Side-chain changes in a minibinder against a helix-turn-helix regulator

The target was a helix-turn-helix transcriptional regulator from Bacteroidota, or possibly one domain of it.

Target sequence: MKNITDKDILKQYISKELSDWKVQADYYELNKDWLDKSAMIAIKILSTLRSLSLTQKELAESIGVTPQYINKVVKGQENLSLETICKIERALGVTLIAVPAFETTQLNTQQNRLSV

The site was mostly helical. Its hydrophobic stretch of A39, M40, A42, I43 and L46 was flanked by R50, Q56 and K75, while W21 and Y28 offered aromatic surfaces near charged E17, E29 and K32.

Starting binder sequence: SENLDDLLEIGVIQLKYFAGDVPEKIAVKVFEKYAKRVESYEEAVELLKKLEKALENSKNERIKSFIRFLIKVFQ

A model of the two together, with the target as the first chain:
């Protein structure tokens, strides 16, 4: 005869939680290169909206998308198109992505004046 | 606001990914529970500092660096 106790139910719950973390971790590890970038882009968008006192709805309106779409973007798990990223950059006045420059040796290009 | 809530949600997702051992996973789960009640950026910083303290002896530099980064983002 089996007796099920609150301890047994709790142990099953904890084991399920750990198994669910493994599934999520495996997905994330497989896709980490672009998911990490999506998360960092989303964090930058959200912190910029805070700095500018702008809402997600106002951002959506400025680039011609729905507020629901911006909400998905700022969840940090979307595979964003370059076009969408550039629209957001222009609307917010920030850089979200950059590609490495081609070989530019021999140019005595002044570094951007950075305050520090 | 919705920016605060979304930023906390991203933070939780990344923390869950970076947590490696069971003590770290438990600490992040506790953080997630209380993060749902955070109503200001100041409260978010206070909660993140508690998480930083709880993990101060962890050898997982990836999660500790990310916690410090989040504190800066919320400040």
């Amino acid at each position: 005869m089996k007796n099920i106790t609150d301890k047994d139910i709790l142990k099953q719950y904890i084991s399920k939680e750990l198994s669910d973390w493994k599934v999520q971790a495996d997905y994330y590890e497989l896709n980490k290169d672009w998911l990490d970038k999506s998360a960092m882009i989303a964090i930058k968008i959200l912190s910029t909206l805070r700095s500018l006192s702008l809402t997600q709805k106002e951002l959506a309106e400025s680039i011609g998308v729905t507020p629901q779409y911006i909400n998905k973007v700022v969840k940090g798990q979307e595979n964003l198109s370059l076009e969408t990223i550039c629209k957001i950059e222009r609307a917010l006045g920030v850089t979200l992505i950059a590609v490495p420059a081609f070989e530019t040796t021999q140019l005595n290009t002044q570094q951007n004046r950075l305050s520090v | 606001s919705e920016n605060l809530d979304d930023l906390l949600e991203i933070g939780v997702i990344q923390l869950k990914y970076f947590a490696g051992d069971v003590p770290e996973k438990i600490a992040v789960k506790v953080f997630e529970k209380y993060a749902k009640r955070v109503e200001s950026y100041e409260e978010a910083v206070e909660l993140l500092k508690k998480l930083e303290k709880a993990l101060e002896n962890s050898k997982n530099e990836r999660i500790k660096s990310f916690i410090r980064f989040l504190i800066k983002v919320f400040q």

This 75-residue binder met the target mainly through helix 1, with support from helices 2 to 4. All structures and effects on binding described here came from computation, not experiment. Each trial altered the baseline, the best design up to that point.

Trial 1 made the change R62→A, and computed binding went down sharply. In binder helix 4, R62 had sat close to the like-charged K32 of the target. Alanine removed that apparent repulsion, yet the binder could no longer be placed reliably, a result the starting contacts did not explain.

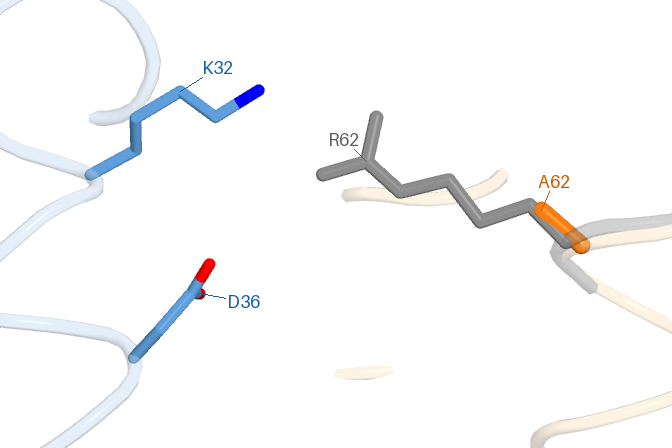
R62→A laid onto the earlier design's pose near target K32 and D36, with the old side chain gray, the new one orange and target residues blue. These views use one predicted model apiece and draw its polar contacts as dashes; only those that persist from model to model count as bonds in the text.

In trial 2, R62→S was predicted to impair binding. Serine made no lasting target contact. Binder I10 gained target G76 but lost A42, and hydrogen bonds from binder E2 to target Q56 and binder Y17 to target E29 disappeared. Arginine may have helped position the wider interface.

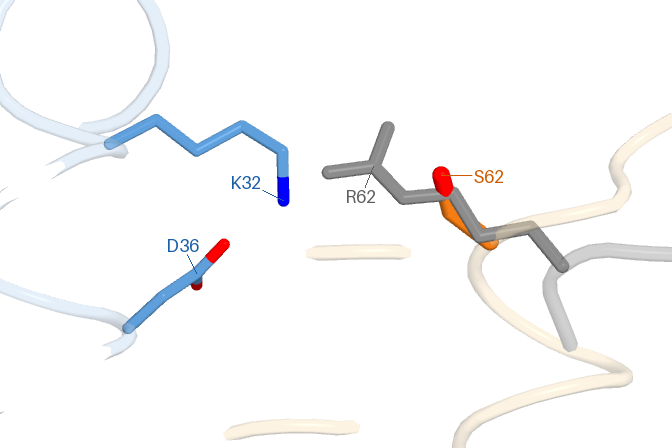
R62→S near target K32 and D36.

Trial 3 combined N3→K with K25→E, and computed binding fell steeply. Binder N3, in helix 1, had touched target L46 and hydrogen-bonded to Q56, while binder K25, in helix 2, had rested on target W21. No dependable pose emerged. Either new charge might have suited these surfaces poorly, but their effects could not be separated.

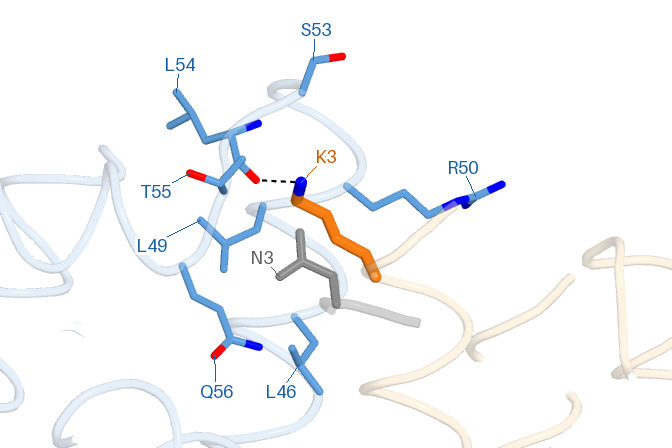
N3→K among target L46, L49, R50 and Q56.

R62→P, in trial 4, was predicted to impair binding severely. The binder's placement became uncertain. Besides removing the arginine beside target K32, proline lacks a backbone amide hydrogen and could have distorted helix 4, although alanine had fared badly without that drawback.

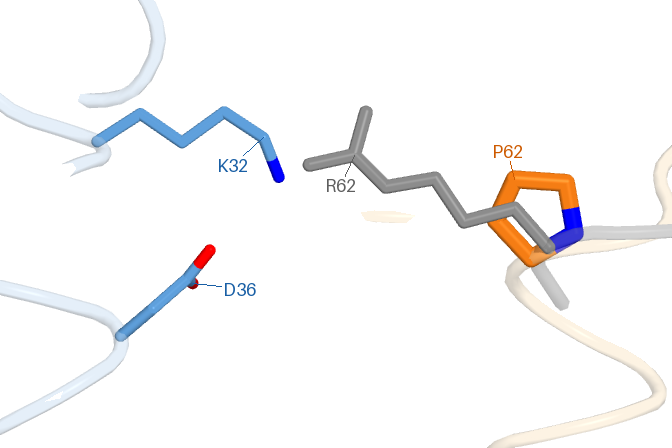
R62→P near target K32 and D36.

With E2→L in trial 5, computed binding went far down. Near the start of helix 1, binder E2 had both touched and hydrogen-bonded to target Q56. Leucine's side chain cannot form hydrogen bonds, and the variant had no reliable pose, suggesting that this edge preferred a polar residue.

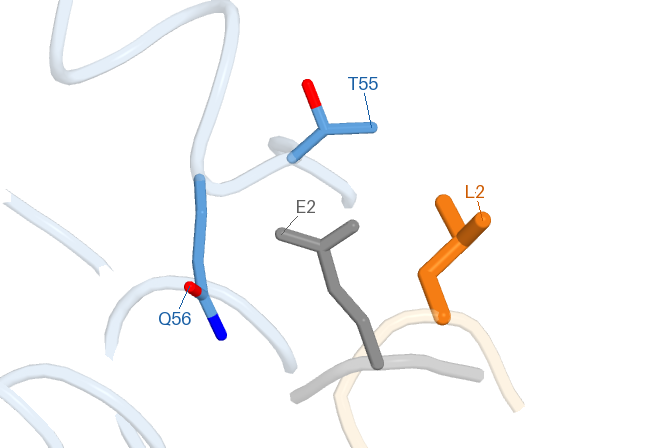
E2→L beside target T55 and Q56.

Trial 6 introduced G20→E, which was predicted to improve binding greatly and became the baseline. Neither residue at this binder loop position held a steady target contact. Elsewhere, binder Y17 gained contact with target L35 and a hydrogen bond to Q77, and binder F18 settled against target Y28. Three hydrogen bonds were lost, from binder E2, Q14 and Y17 to target Q56, Y28 and E29, respectively. Replacing flexible glycine perhaps steadied the loop and repositioned the aromatic residues just before it.

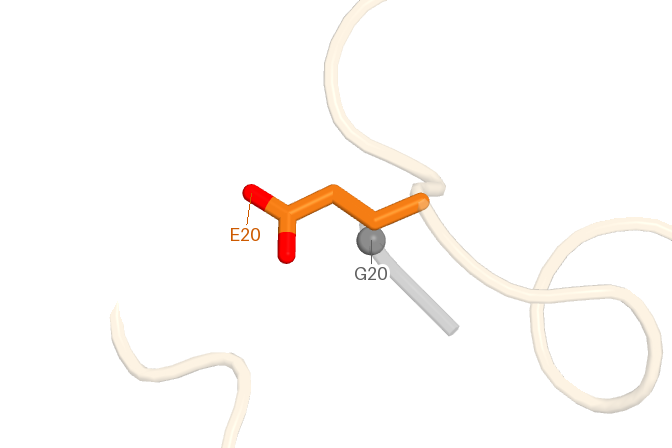
G20→E, with no target residue close enough to be drawn.

In trial 7, D21→N sent computed binding sharply down. Binder D21, in the same loop, had no persistent target partner, so contacts did not explain why the pose became unreliable. Asparagine is similar in shape but neutral, so the charge may have supported the binder's own structure.

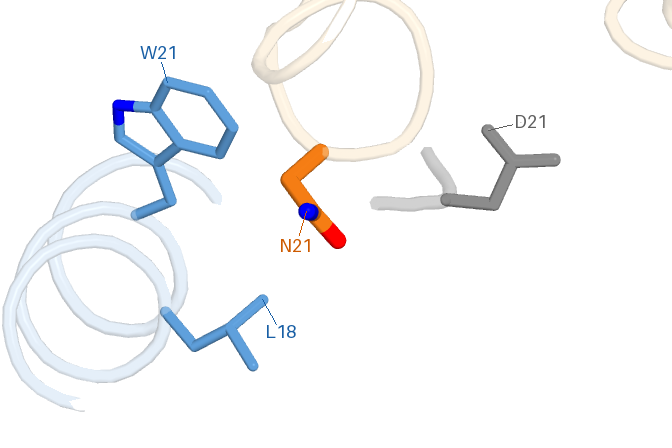
D21→N laid onto the earlier design's pose near target L18 and W21.

Trial 8 tested I10→L, and the change was predicted to impair binding heavily. From the middle of helix 1, binder I10 had nestled against target A39, A42, I43 and K75. Leucine is equally large but branches farther from the backbone, and it gave no trustworthy pose. Shape apparently mattered here as well as hydrophobicity.

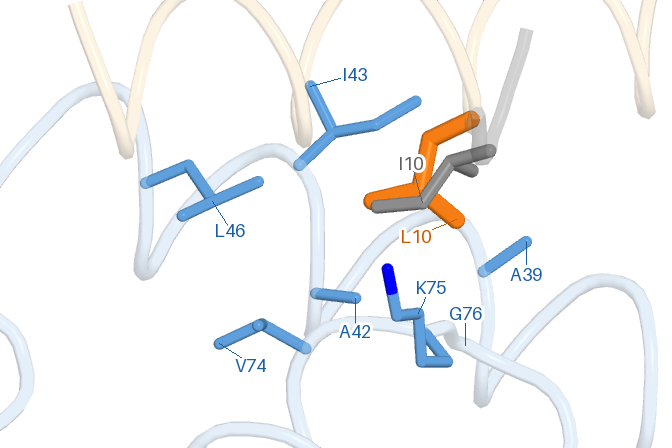
I10→L among target A39, A42, I43 and K75.

Trial 9 paired E2→I with N3→D, and computed binding dropped a long way. Binder E2 had lain against target Q56, and binder N3 had touched target L46 and hydrogen-bonded to Q56. The model could not settle on a pose. A nonpolar residue at position 2 and a charge at position 3 echoed earlier losses, but neither was isolated here.

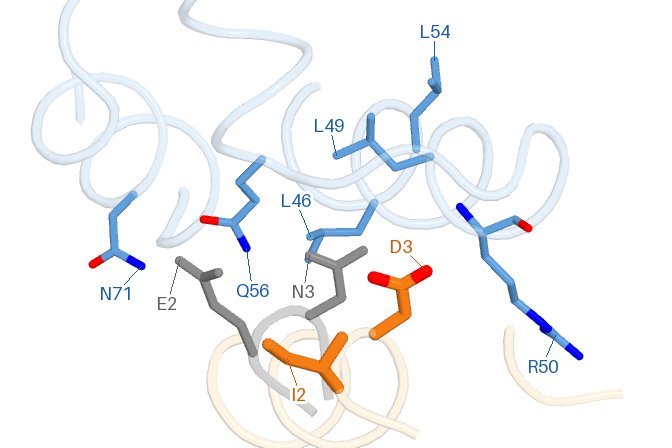
N3→D and E2→I near target L46, R50 and Q56.

G11→A, in trial 10, was predicted to impair binding. Neither residue at this helix 1 position engaged the target steadily, so contacts offered no explanation. Alanine usually favors a helix more than glycine does, but its methyl group may have crowded the binder's own packing.

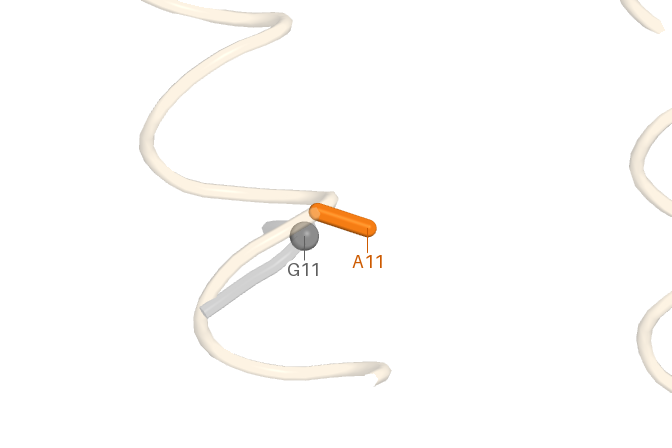
G11→A, with no target residue near enough to be shown.

In trial 11, K25→L made computed binding go up, and it was carried forward. Like lysine, leucine lay against target W21, and binder K16 gained a hydrogen bond to W21 involving the backbone. An uncharged, hydrophobic side chain plausibly suited the indole ring better, which also fit the loss when glutamate was tried here alongside N3→K.

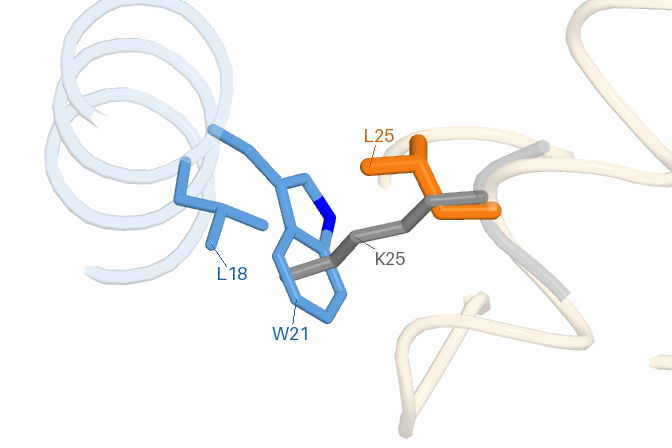
K25→L beside target L18 and W21.

Trial 12 made the change R62→L, which was predicted to impair binding greatly. In this baseline, binder R62 formed a salt bridge with target E29 while remaining near K32. Leucine only grazed K32, and the binder shifted. Binder Q14 regained its hydrogen bond to target Y28, but binder I10 lost target A42, and binder Y17 lost target L35 and Q77. Arginine's reach and charge apparently outweighed any repulsion.

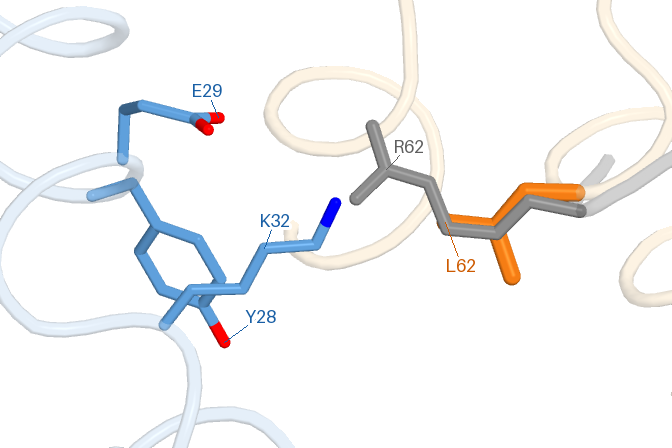
R62→L near target Y28, E29 and K32.

With A19→Y in trial 13, computed binding went down. Binder A19, in the loop, had touched target W21, and tyrosine reached L18 as well. However, binder I10 lost target A39, and hydrogen bonds from binder Q14 to target D36 and binder K16 to target W21 vanished. The bulky ring seemingly gained local contact by disturbing helix 1.

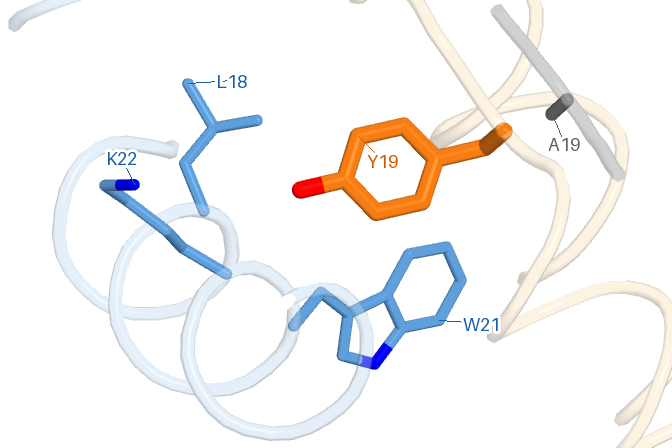
A19→Y near target L18, W21 and K22.

Trial 14 combined N3→I with D6→S, a pair that was predicted to improve binding and became the baseline. In helix 1, binder I3 gave up asparagine's hydrogen bond to target Q56 but extended its contact from L46 to L49 and R50. Binder S6 kept aspartate's contact with target L46 and hydrogen bond to Q56, while losing the salt bridge to K75. Binder Y17 and F66 gained packing against target Q77 and I43, respectively, as binder L7, I10 and I13 each shed a contact. Broader nonpolar packing may have outweighed the lost polar bonds, but the credit belonged to the pair.

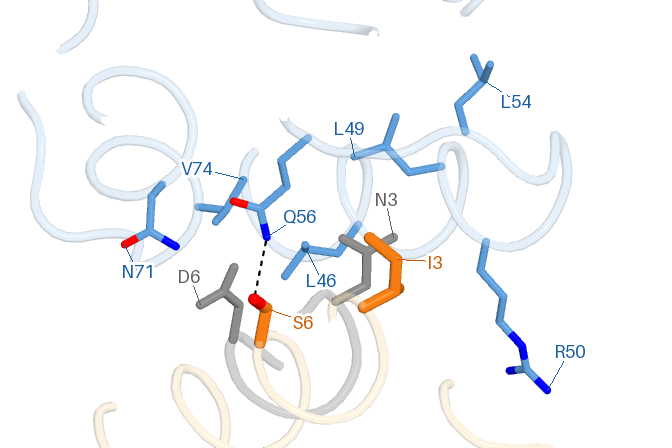
N3→I and D6→S among target L46, L49, R50 and Q56.

In trial 15, I10→V with K29→I left computed binding about level, and the baseline stayed. Binder V10 kept target I43 and K75 but lost A39. In helix 2, binder I29 merely touched target E17, where lysine had formed a salt bridge. New contacts from binder L7, I13 and Q14 to target I43, Q77 and D36 may have compensated. Valine shares isoleucine's branching next to the backbone, which could explain why it was tolerated in this pair when leucine alone was not.

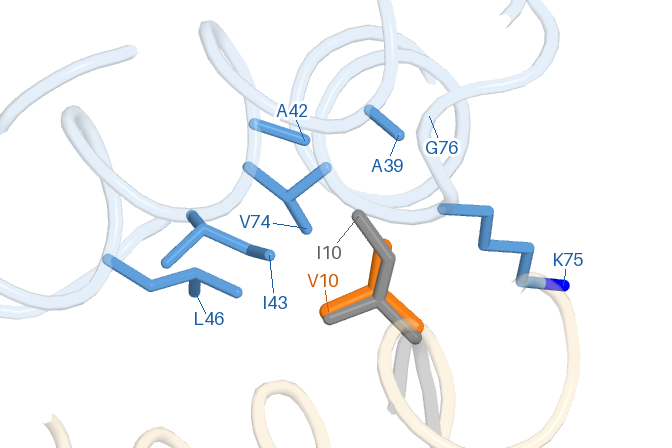
I10→V among target A39, A42, I43 and K75.

E20→R, in trial 16, was predicted to leave binding essentially unchanged and was not kept. Both side chains only brushed target W21, though binder R62 no longer lay close to target K32. Since reversing the charge mattered so little, the earlier gain at position 20 probably came from replacing glycine.

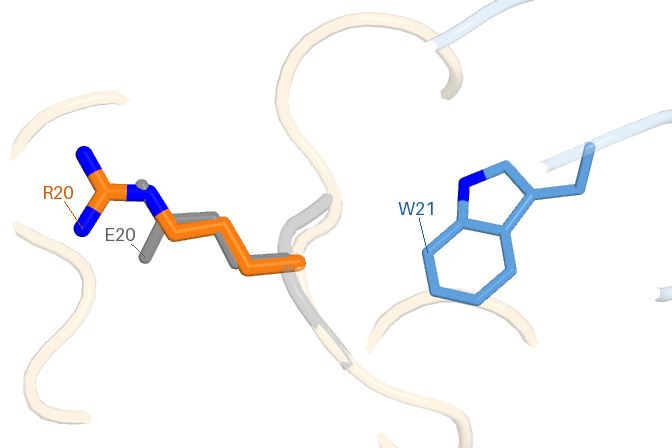
E20→R near target W21.

Trial 17 tried I13→T, and computed binding held about steady, so the baseline stood. In helix 1, binder I13 had only skimmed target K75 and Q77, and threonine skimmed Q77 alone. Binder L7 gained target I43, binder I10 traded target A39 for A42, and binder E9 lost packing against target K75. Position 13 seemed peripheral enough to accept a smaller, polar residue.

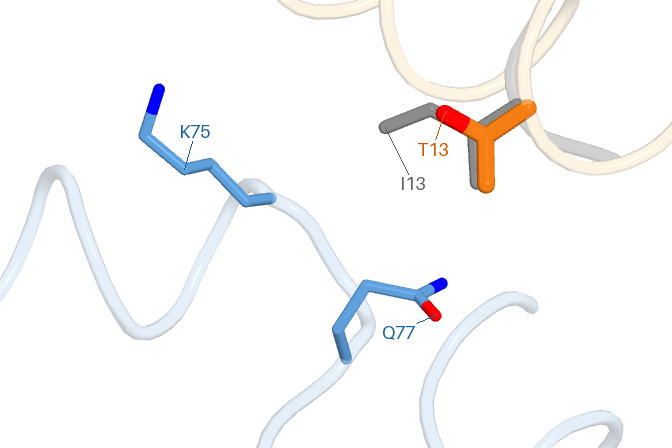
I13→T near target K75 and Q77.

Trial 18 joined L7→N with R62→M, and computed binding went down steeply. Binder L7, in helix 1, had rested against target L46, and binder R62 had paired with target E29. The variant had no credible pose. Asparagine is a poor partner for leucine and methionine cannot form a salt bridge, so either change could have been responsible.

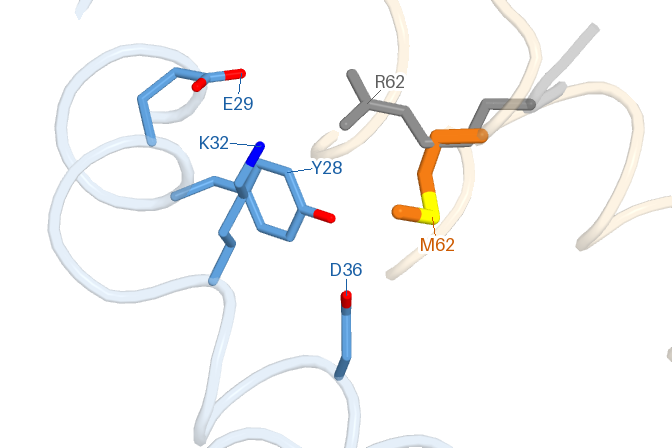
R62→M near target Y28, E29, K32 and D36.

The best design overall was the one from trial 14, carrying N3→I, D6→S, G20→E and K25→L. Its interface was modelled with confidence, and its predicted binding was far better than that of the starting design.

Final binder sequence: SEILDSLLEIGVIQLKYFAEDVPELIAVKVFEKYAKRVESYEEAVELLKKLEKALENSKNERIKSFIRFLIKVFQ

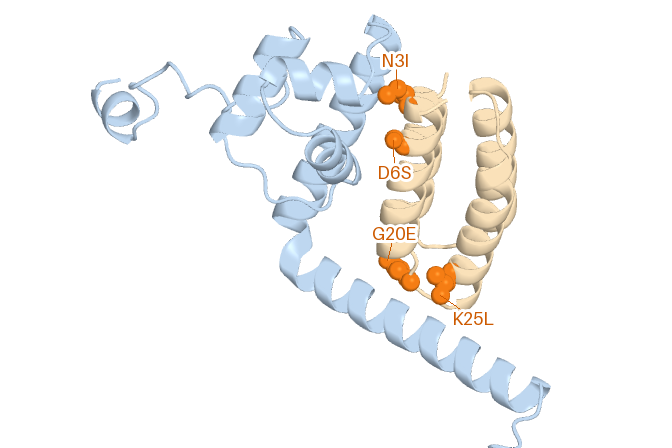
The whole final complex, with the target pale blue, the binder pale orange and side chains that differ from the start as orange spheres.

For this target, the predictions favored a hydrophobic center, with binder I3, L7, I10, F66, F69 and V73 covering the target surface from A39 to R50. Position 10 appeared to need the branching of isoleucine or valine. At the aromatic patch, binder Y17 and F18 met target Y28, while a small A19 and a hydrophobic L25 suited target W21. Polar residues framed these contacts, with binder E2 and S6 hydrogen-bonding to target Q56, binder E9 pairing with target K75, and binder R62 with target E29. In the binder loop, either glutamate or arginine served at position 20, where glycine had done much worse.

The predictions argued against replacing binder R62 or D21, and against nonpolar residues at binder position 2, leucine at 10, alanine at 11 and a bulky ring at 19. Charges at position 3 and asparagine at 7 also looked unfavorable, although they were tested only alongside other changes.